Interviewer: The target is bacterial large ribosomal subunit protein uL23: MSTIYDVLRRPLITEKTNYQAGKLHQYVFEVADDATRTLVKDAVEKIFNVTVLRVNLINVPAKQSRRGRSRRVVVTREGYKKAIVTLAPEDSIPLFEGV

The starting minibinder is: SRELYEIMDDLFNLRKMILYYRDGEGVSEREVADYIAGLRIRVERAGHEKQKRIFASLERMFRRVVAEKNQ

The predicted pose of the binder on its target:
Amino acid sequence: MSTIYDVLRRPLITEKTNYQAGKLHQYVFEVADDATRTLVKDAVEKIFNVTVLRVNLINVPAKQSRRGRSRRVVVTREGYKKAIVTLAPEDSIPLFEGV
Amino acid sequence: SRELYEIMDDLFNLRKMILYYRDGEGVSEREVADYIAGLRIRVERAGHEKQKRIFASLERMFRRVVAEKNQ
């Protein structure tokens, strides 16, 4: 991770996270594996010029399945770290407000 | 993220690219301009009105950054 901007990898935009943004002032991002709450707070504030009240970090495990009744395990989705970022009431991130 | 939001991922990436360019972090003016040109076509062809507004705002941001760095 070379800059503060690399801490946020991508926004996680789904129907659930759009609800979180519109109703709860909570914005969800995939973040770097070594991200901390402080780094995520700093990254969001710098990228979007907003005030962050709280950050919750969640490690999402890899999703696996077994293919064709064999002993072989296939990873169908790599694990990642997720951040739930709560903004001050006056702030918003437009990427999450609908399609 | 869902496939319906591919353009929103690209808009987020564009914002980061503009900031990398502003801060001298290994992204050139040409790289941002090329990314904008490609994304404009997709936003205009298949995007929604909100995506067009966000894209336009990012274009303005890029122009301001370019002007500031050339001064």

Designer: Every structure and binding outcome here comes from computation, not experiment.

Interviewer: How do the binder substitutions L11M and K50A fare?

Designer: They greatly outperform the start in silico, and this variant becomes the template. Binder position 11 still grazes target Leu95, and Ala50 rests against target Glu97 as lysine did. Binder Met8 trades target Leu95 for Phe96 and Val99, while binder His48 gains a hydrogen bond to the target's Gly98 backbone. A better fit against the target's tail may explain the gain, though neither substitution is isolated.

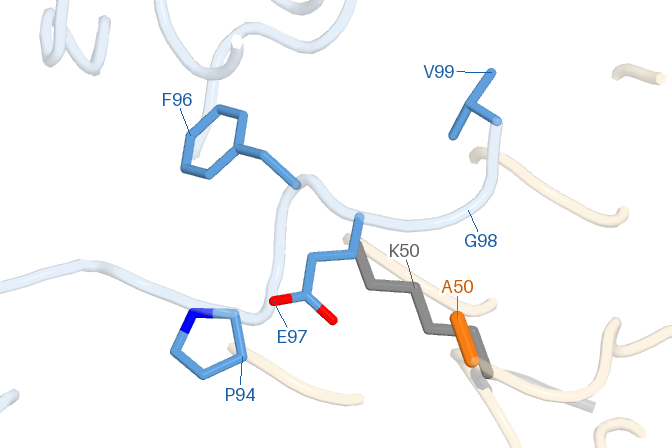
K50A is shown with the old side chain gray, the new one orange, and target residues including Glu97 blue. The close-ups each come from a single predicted structure, whose polar contacts are dashed; the description keeps to bonds found in a majority of the models.

Interviewer: What about M8V with A50M?

Designer: It ties with the template, which stays. Val8 keeps target Ile13 but exchanges Phe96 and Val99 for Leu95, while Met50 reaches target Gly98 as well as Glu97. Gains and losses may balance.

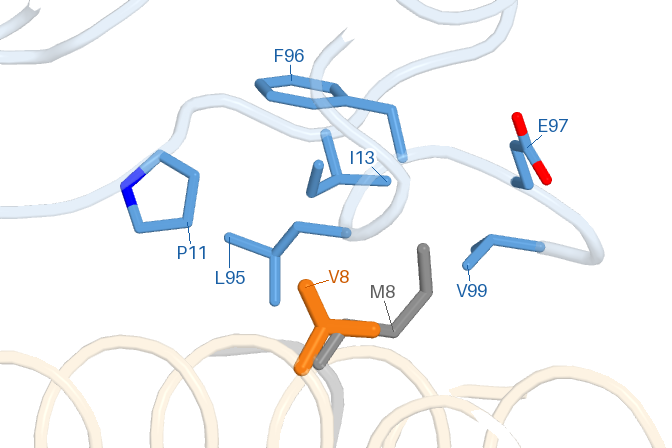
M8V is shown with target Ile13, Leu95, Phe96 and Val99.

Interviewer: And F12Y with L19E?

Designer: That underperforms badly in silico, yielding no reliable binding pose. Binder Phe12 sat among target Leu8, Arg10, Pro11, Phe48 and Leu95, and binder Leu19 against target Tyr5 and Ile47. These largely nonpolar surroundings probably suit a hydroxyl or carboxylate poorly.

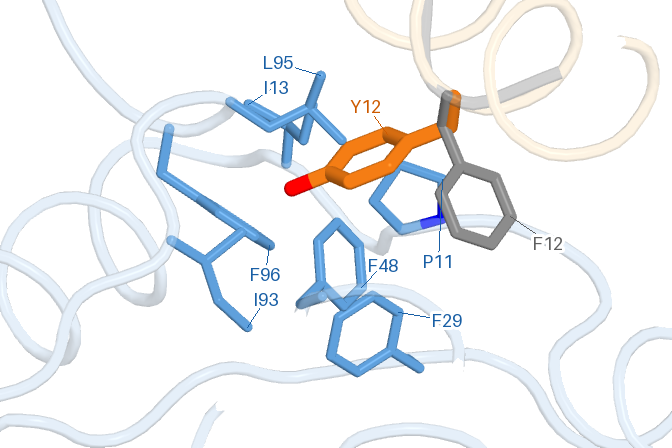
F12Y is laid onto the template's pose beside target Pro11, Phe48 and Leu95.

Interviewer: What do Y5E and M11I do?

Designer: They underperform by a wide margin in silico. Binder Tyr5 lay against target Ile13 and Val99, whereas glutamate finds no lasting partner. Position 11 still only brushes target Leu95, so the lost ring is the likelier cause.

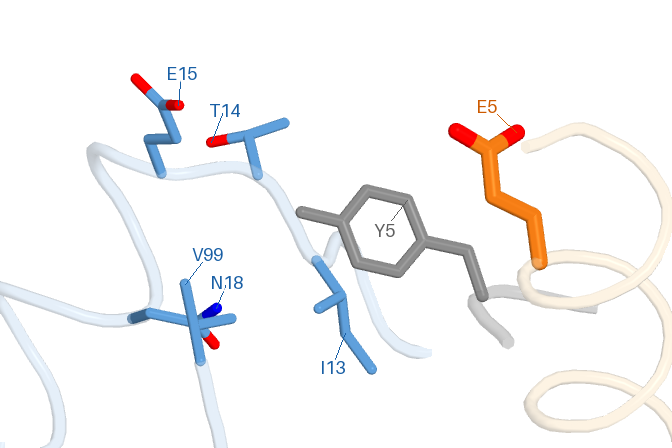
Y5E is shown with target Ile13, Glu15 and Val99.

Interviewer: How about M8R with D10L?

Designer: In silico, it underperforms heavily. Arg8 gains a hydrogen bond to the target's Glu97 backbone but loses Phe96, and binder position 10 makes no steady contact either way. A charge beside the target's hydrophobic Ile13 and Val99 may be costly.

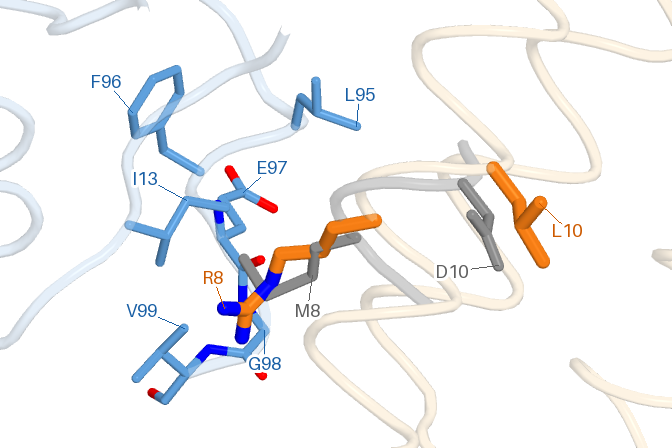
M8R and D10L appear with target Ile13, Phe96 and Glu97.

Interviewer: And L19E with E25S?

Designer: This greatly underperforms in silico, and the binder cannot be placed with confidence. Its loop residue Glu25 had touched target Thr3. Both variants containing L19E lose their pose, suggesting that target Tyr5 and Ile47 prefer a nonpolar neighbor.

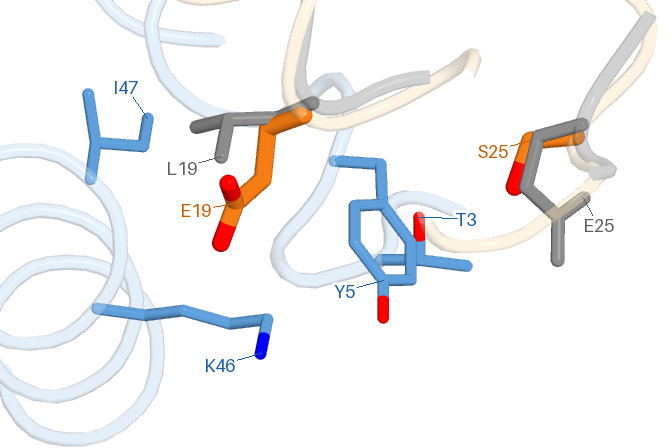
L19E and E25S appear with target Thr3, Tyr5 and Ile47.

Interviewer: What happens with Y5T and M11W?

Designer: The pair underperforms sharply in silico. Thr5 only skims target Arg10 and Ile13, apparently too short to replace tyrosine's packing. Despite its bulk, Trp11 hardly reaches target Leu95.

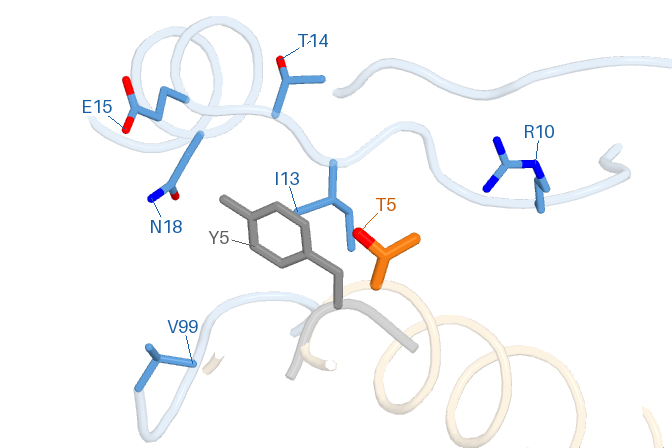
Y5T is shown with target Arg10, Ile13 and Val99.

Interviewer: And D9V with I54V?

Designer: This variant outperforms the template in silico and replaces it. Val9 gives up aspartate's salt bridge to target Arg10 and packs against Pro11; Val54 keeps target Pro94 but releases Leu95. Binder Met11 now settles onto that leucine, and binder Phe12 reaches target Phe29. The added nonpolar packing plausibly outweighs the lost charge pair.

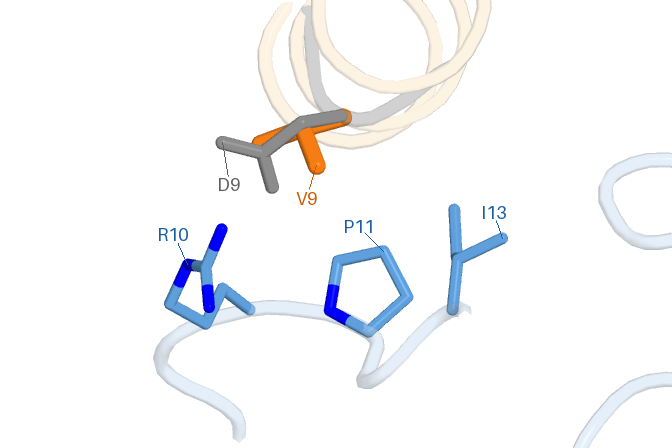
D9V is shown with target Arg10, Pro11 and Ile13.

Interviewer: How does F12Y fare alongside N13I?

Designer: It underperforms severely in silico, with no dependable pose. Binder Asn13 had only grazed target Arg9, so suspicion again falls on adding a hydroxyl within the hydrophobic pocket around binder position 12.

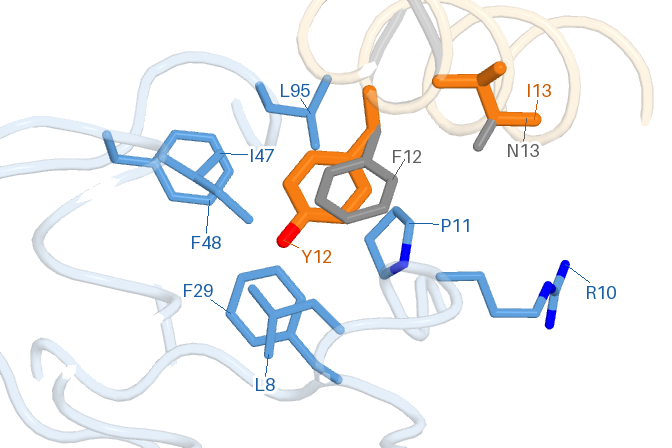
F12Y and N13I are laid onto the template's pose near target Leu8, Phe29 and Phe48.

Interviewer: What about M8V with K52L?

Designer: The result is level, so the template stands. Val8 again holds target Ile13 and Leu95, giving up Phe96 and Val99. Neither lysine nor leucine at binder position 52 steadily touches the target.

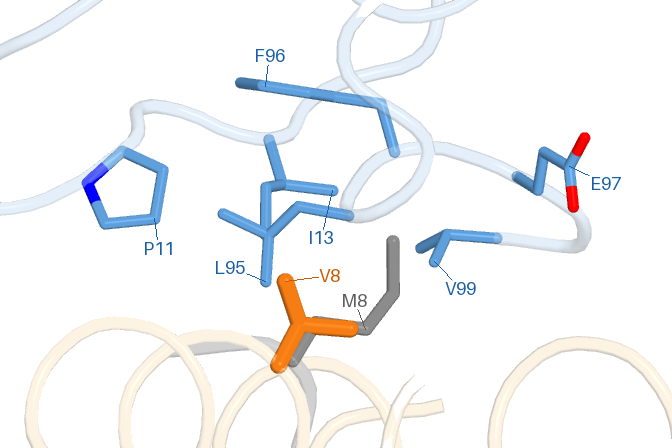
M8V appears beside target Ile13, Leu95 and Phe96.

Interviewer: And M8V with Y20K?

Designer: It roughly matches the template and is not kept. Val8 behaves as before. Lys20 loses target Thr3, stays against target Tyr5, and replaces a hydrogen bond to target Asp6 with a salt bridge, perhaps an even exchange.

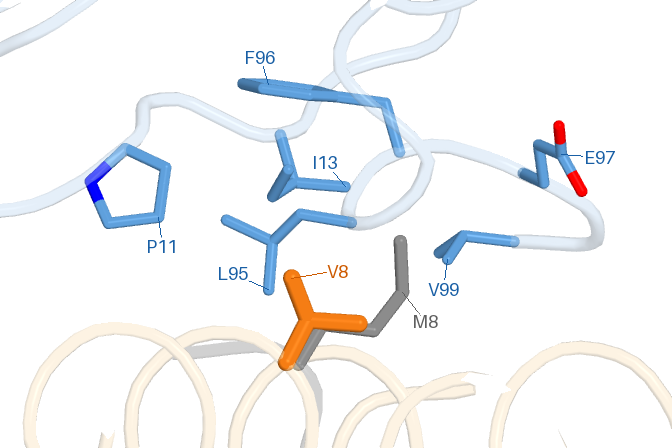
M8V is drawn with target Pro11, Ile13 and Leu95.

Interviewer: What of M8V with R53H?

Designer: Performance is about equal, leaving the template unchanged. Val8 repeats its shift toward target Leu95, and His53 loses only arginine's faint touch on target Glu97.

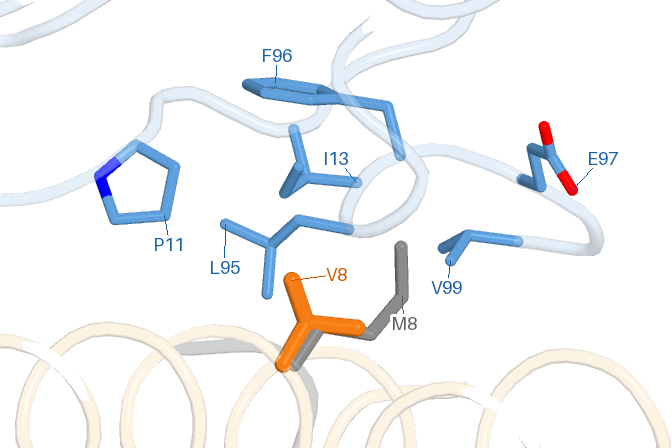
M8V is shown near target Ile13, Leu95 and Val99.

Interviewer: How do R22V and Q51M compare?

Designer: They underperform in silico. Val22 loses arginine's hydrogen bond to target Tyr5. Met51 loses glutamine's to the target's Glu97 backbone and merely brushes Val99. Either missing bond could matter.

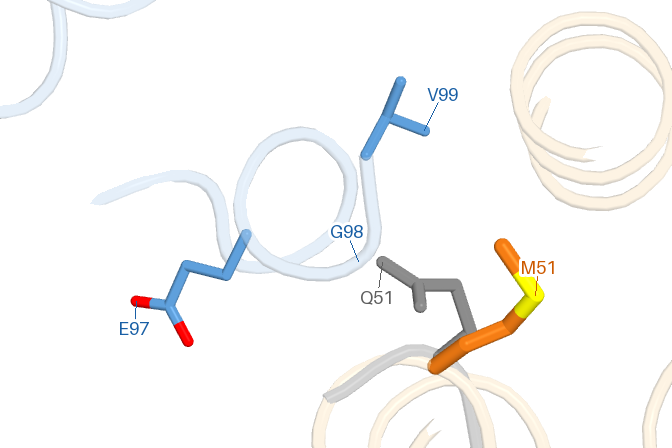
Q51M is shown with target Glu97, Gly98 and Val99.

Interviewer: And D23E with H48Y?

Designer: In silico, this underperforms the template. Glu23 still leans on target Tyr5 but lacks aspartate's hydrogen bond, while Tyr48 loses histidine's bond to the target's Gly98 backbone. Such bonds likely depend on side-chain length and shape.

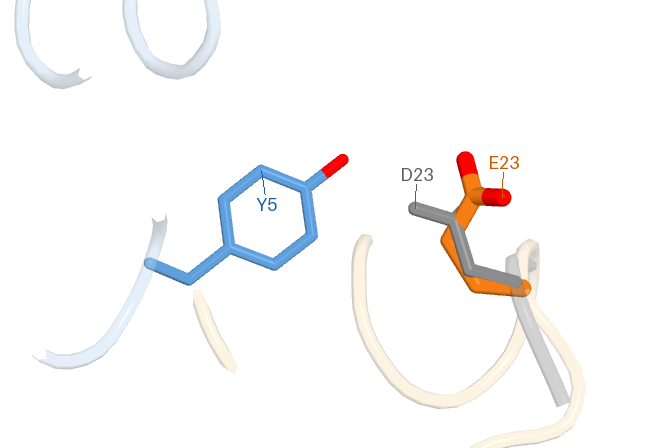
D23E is shown with target Tyr5.

Interviewer: What comes of F12W with V54P?

Designer: It underperforms drastically in silico, leaving no trustworthy pose. Tryptophan may overfill the pocket that held binder Phe12, and proline may distort the binder's third helix where valine met target Pro94. Their effects cannot be separated.

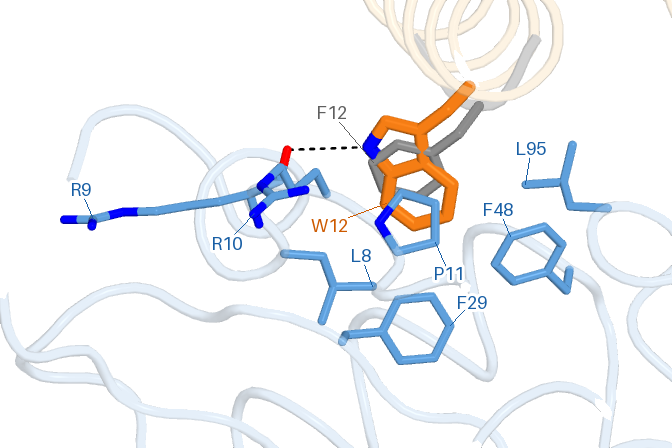
F12W is shown with target Leu8, Phe29, Phe48 and Leu95.

Interviewer: And Y5W with R15F?

Designer: These greatly underperform in silico, and the pose becomes uncertain. Phe15 cannot reproduce arginine's side-chain hydrogen bond to the target's Ile47 backbone, and Trp5 may fit poorly against target Ile13 and Val99.

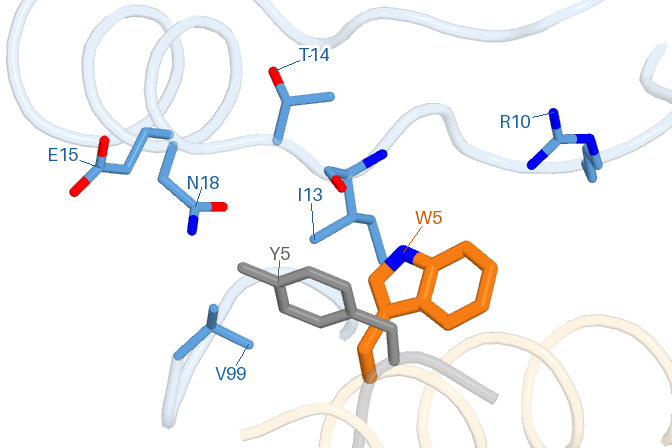
Y5W is shown with target Ile13 and Val99.

Interviewer: How about E25Q with V54T?

Designer: That performs on a par with the template, which is retained. Gln25 sits more firmly against target Thr3 than glutamate did, while Thr54 loosens valine's contact with target Pro94. These small shifts may cancel.

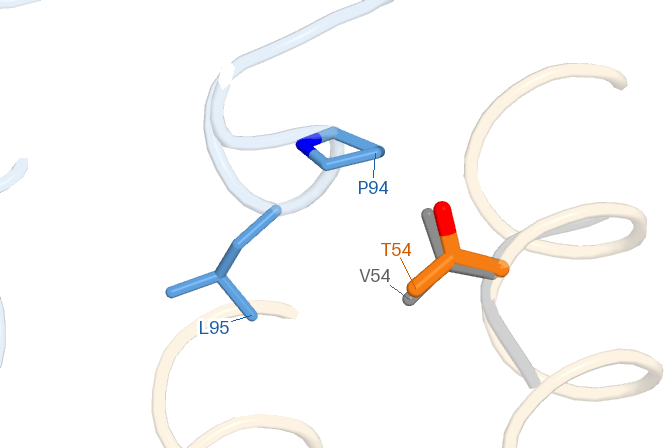
V54T is shown with target Pro94 and Leu95.

Interviewer: And M8T with R15L?

Designer: The combination underperforms in silico. Leu15 preserves packing against target Ile47 and Phe48 but loses the backbone hydrogen bond, and Thr8 swaps target Phe96 for Leu95. The missing bond, threonine's polarity or both could be responsible.

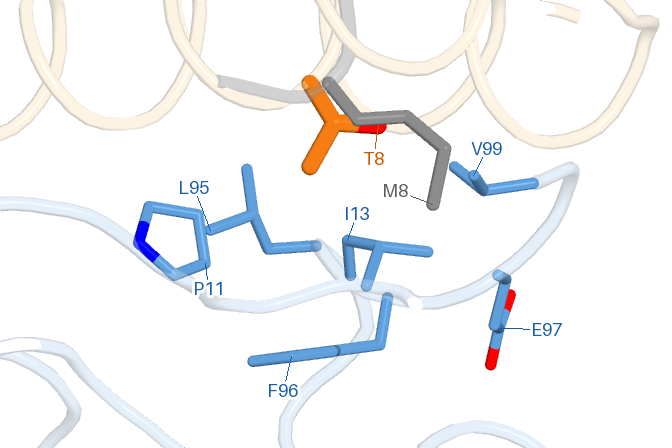
M8T is shown with target Ile13, Leu95, Phe96 and Val99.

Interviewer: Which design is best overall?

Designer: The template carrying D9V, L11M, K50A and I54V, which far outperforms the start in silico and has a confidently predicted interface: SRELYEIMVDMFNLRKMILYYRDGEGVSEREVADYIAGLRIRVERAGHEAQKRVFASLERMFRRVVAEKNQ

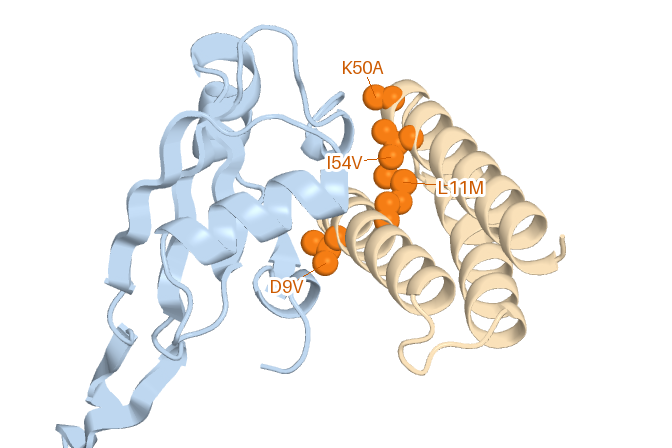
The final complex shows the target in pale blue and the binder in pale orange, with side chains that differ from the start as orange spheres.

Interviewer: What does this target want from a binder?

Designer: The predictions favor a hydrophobic face on the first helix, although paired substitutions make each position's role an inference. At its center, binder Phe12 fills the pocket lined by target Leu8, Pro11, Phe29, Phe48 and Leu95. Binder Tyr5 covers target Ile13 and Val99, and binder Leu19 covers target Tyr5 and Ile47. The binder's Val9 and Met11 extend that face, and its position 8 accepts methionine or valine. On its third helix, small Ala50 and Val54 fit against the target's tail.

Around that core, they favor hydrogen bonds from binder Arg15, Lys16, His48 and Gln51 to the target backbone, and from binder Arg22 and Asp23 to target Tyr5. Binder position 20 can meet target Asp6 with tyrosine or lysine. The predictions argue against enlarging the binder's Phe12, replacing its Tyr5, putting arginine at 8, glutamate at 19 or proline at 54, and trading the surrounding hydrogen bonds for packing alone.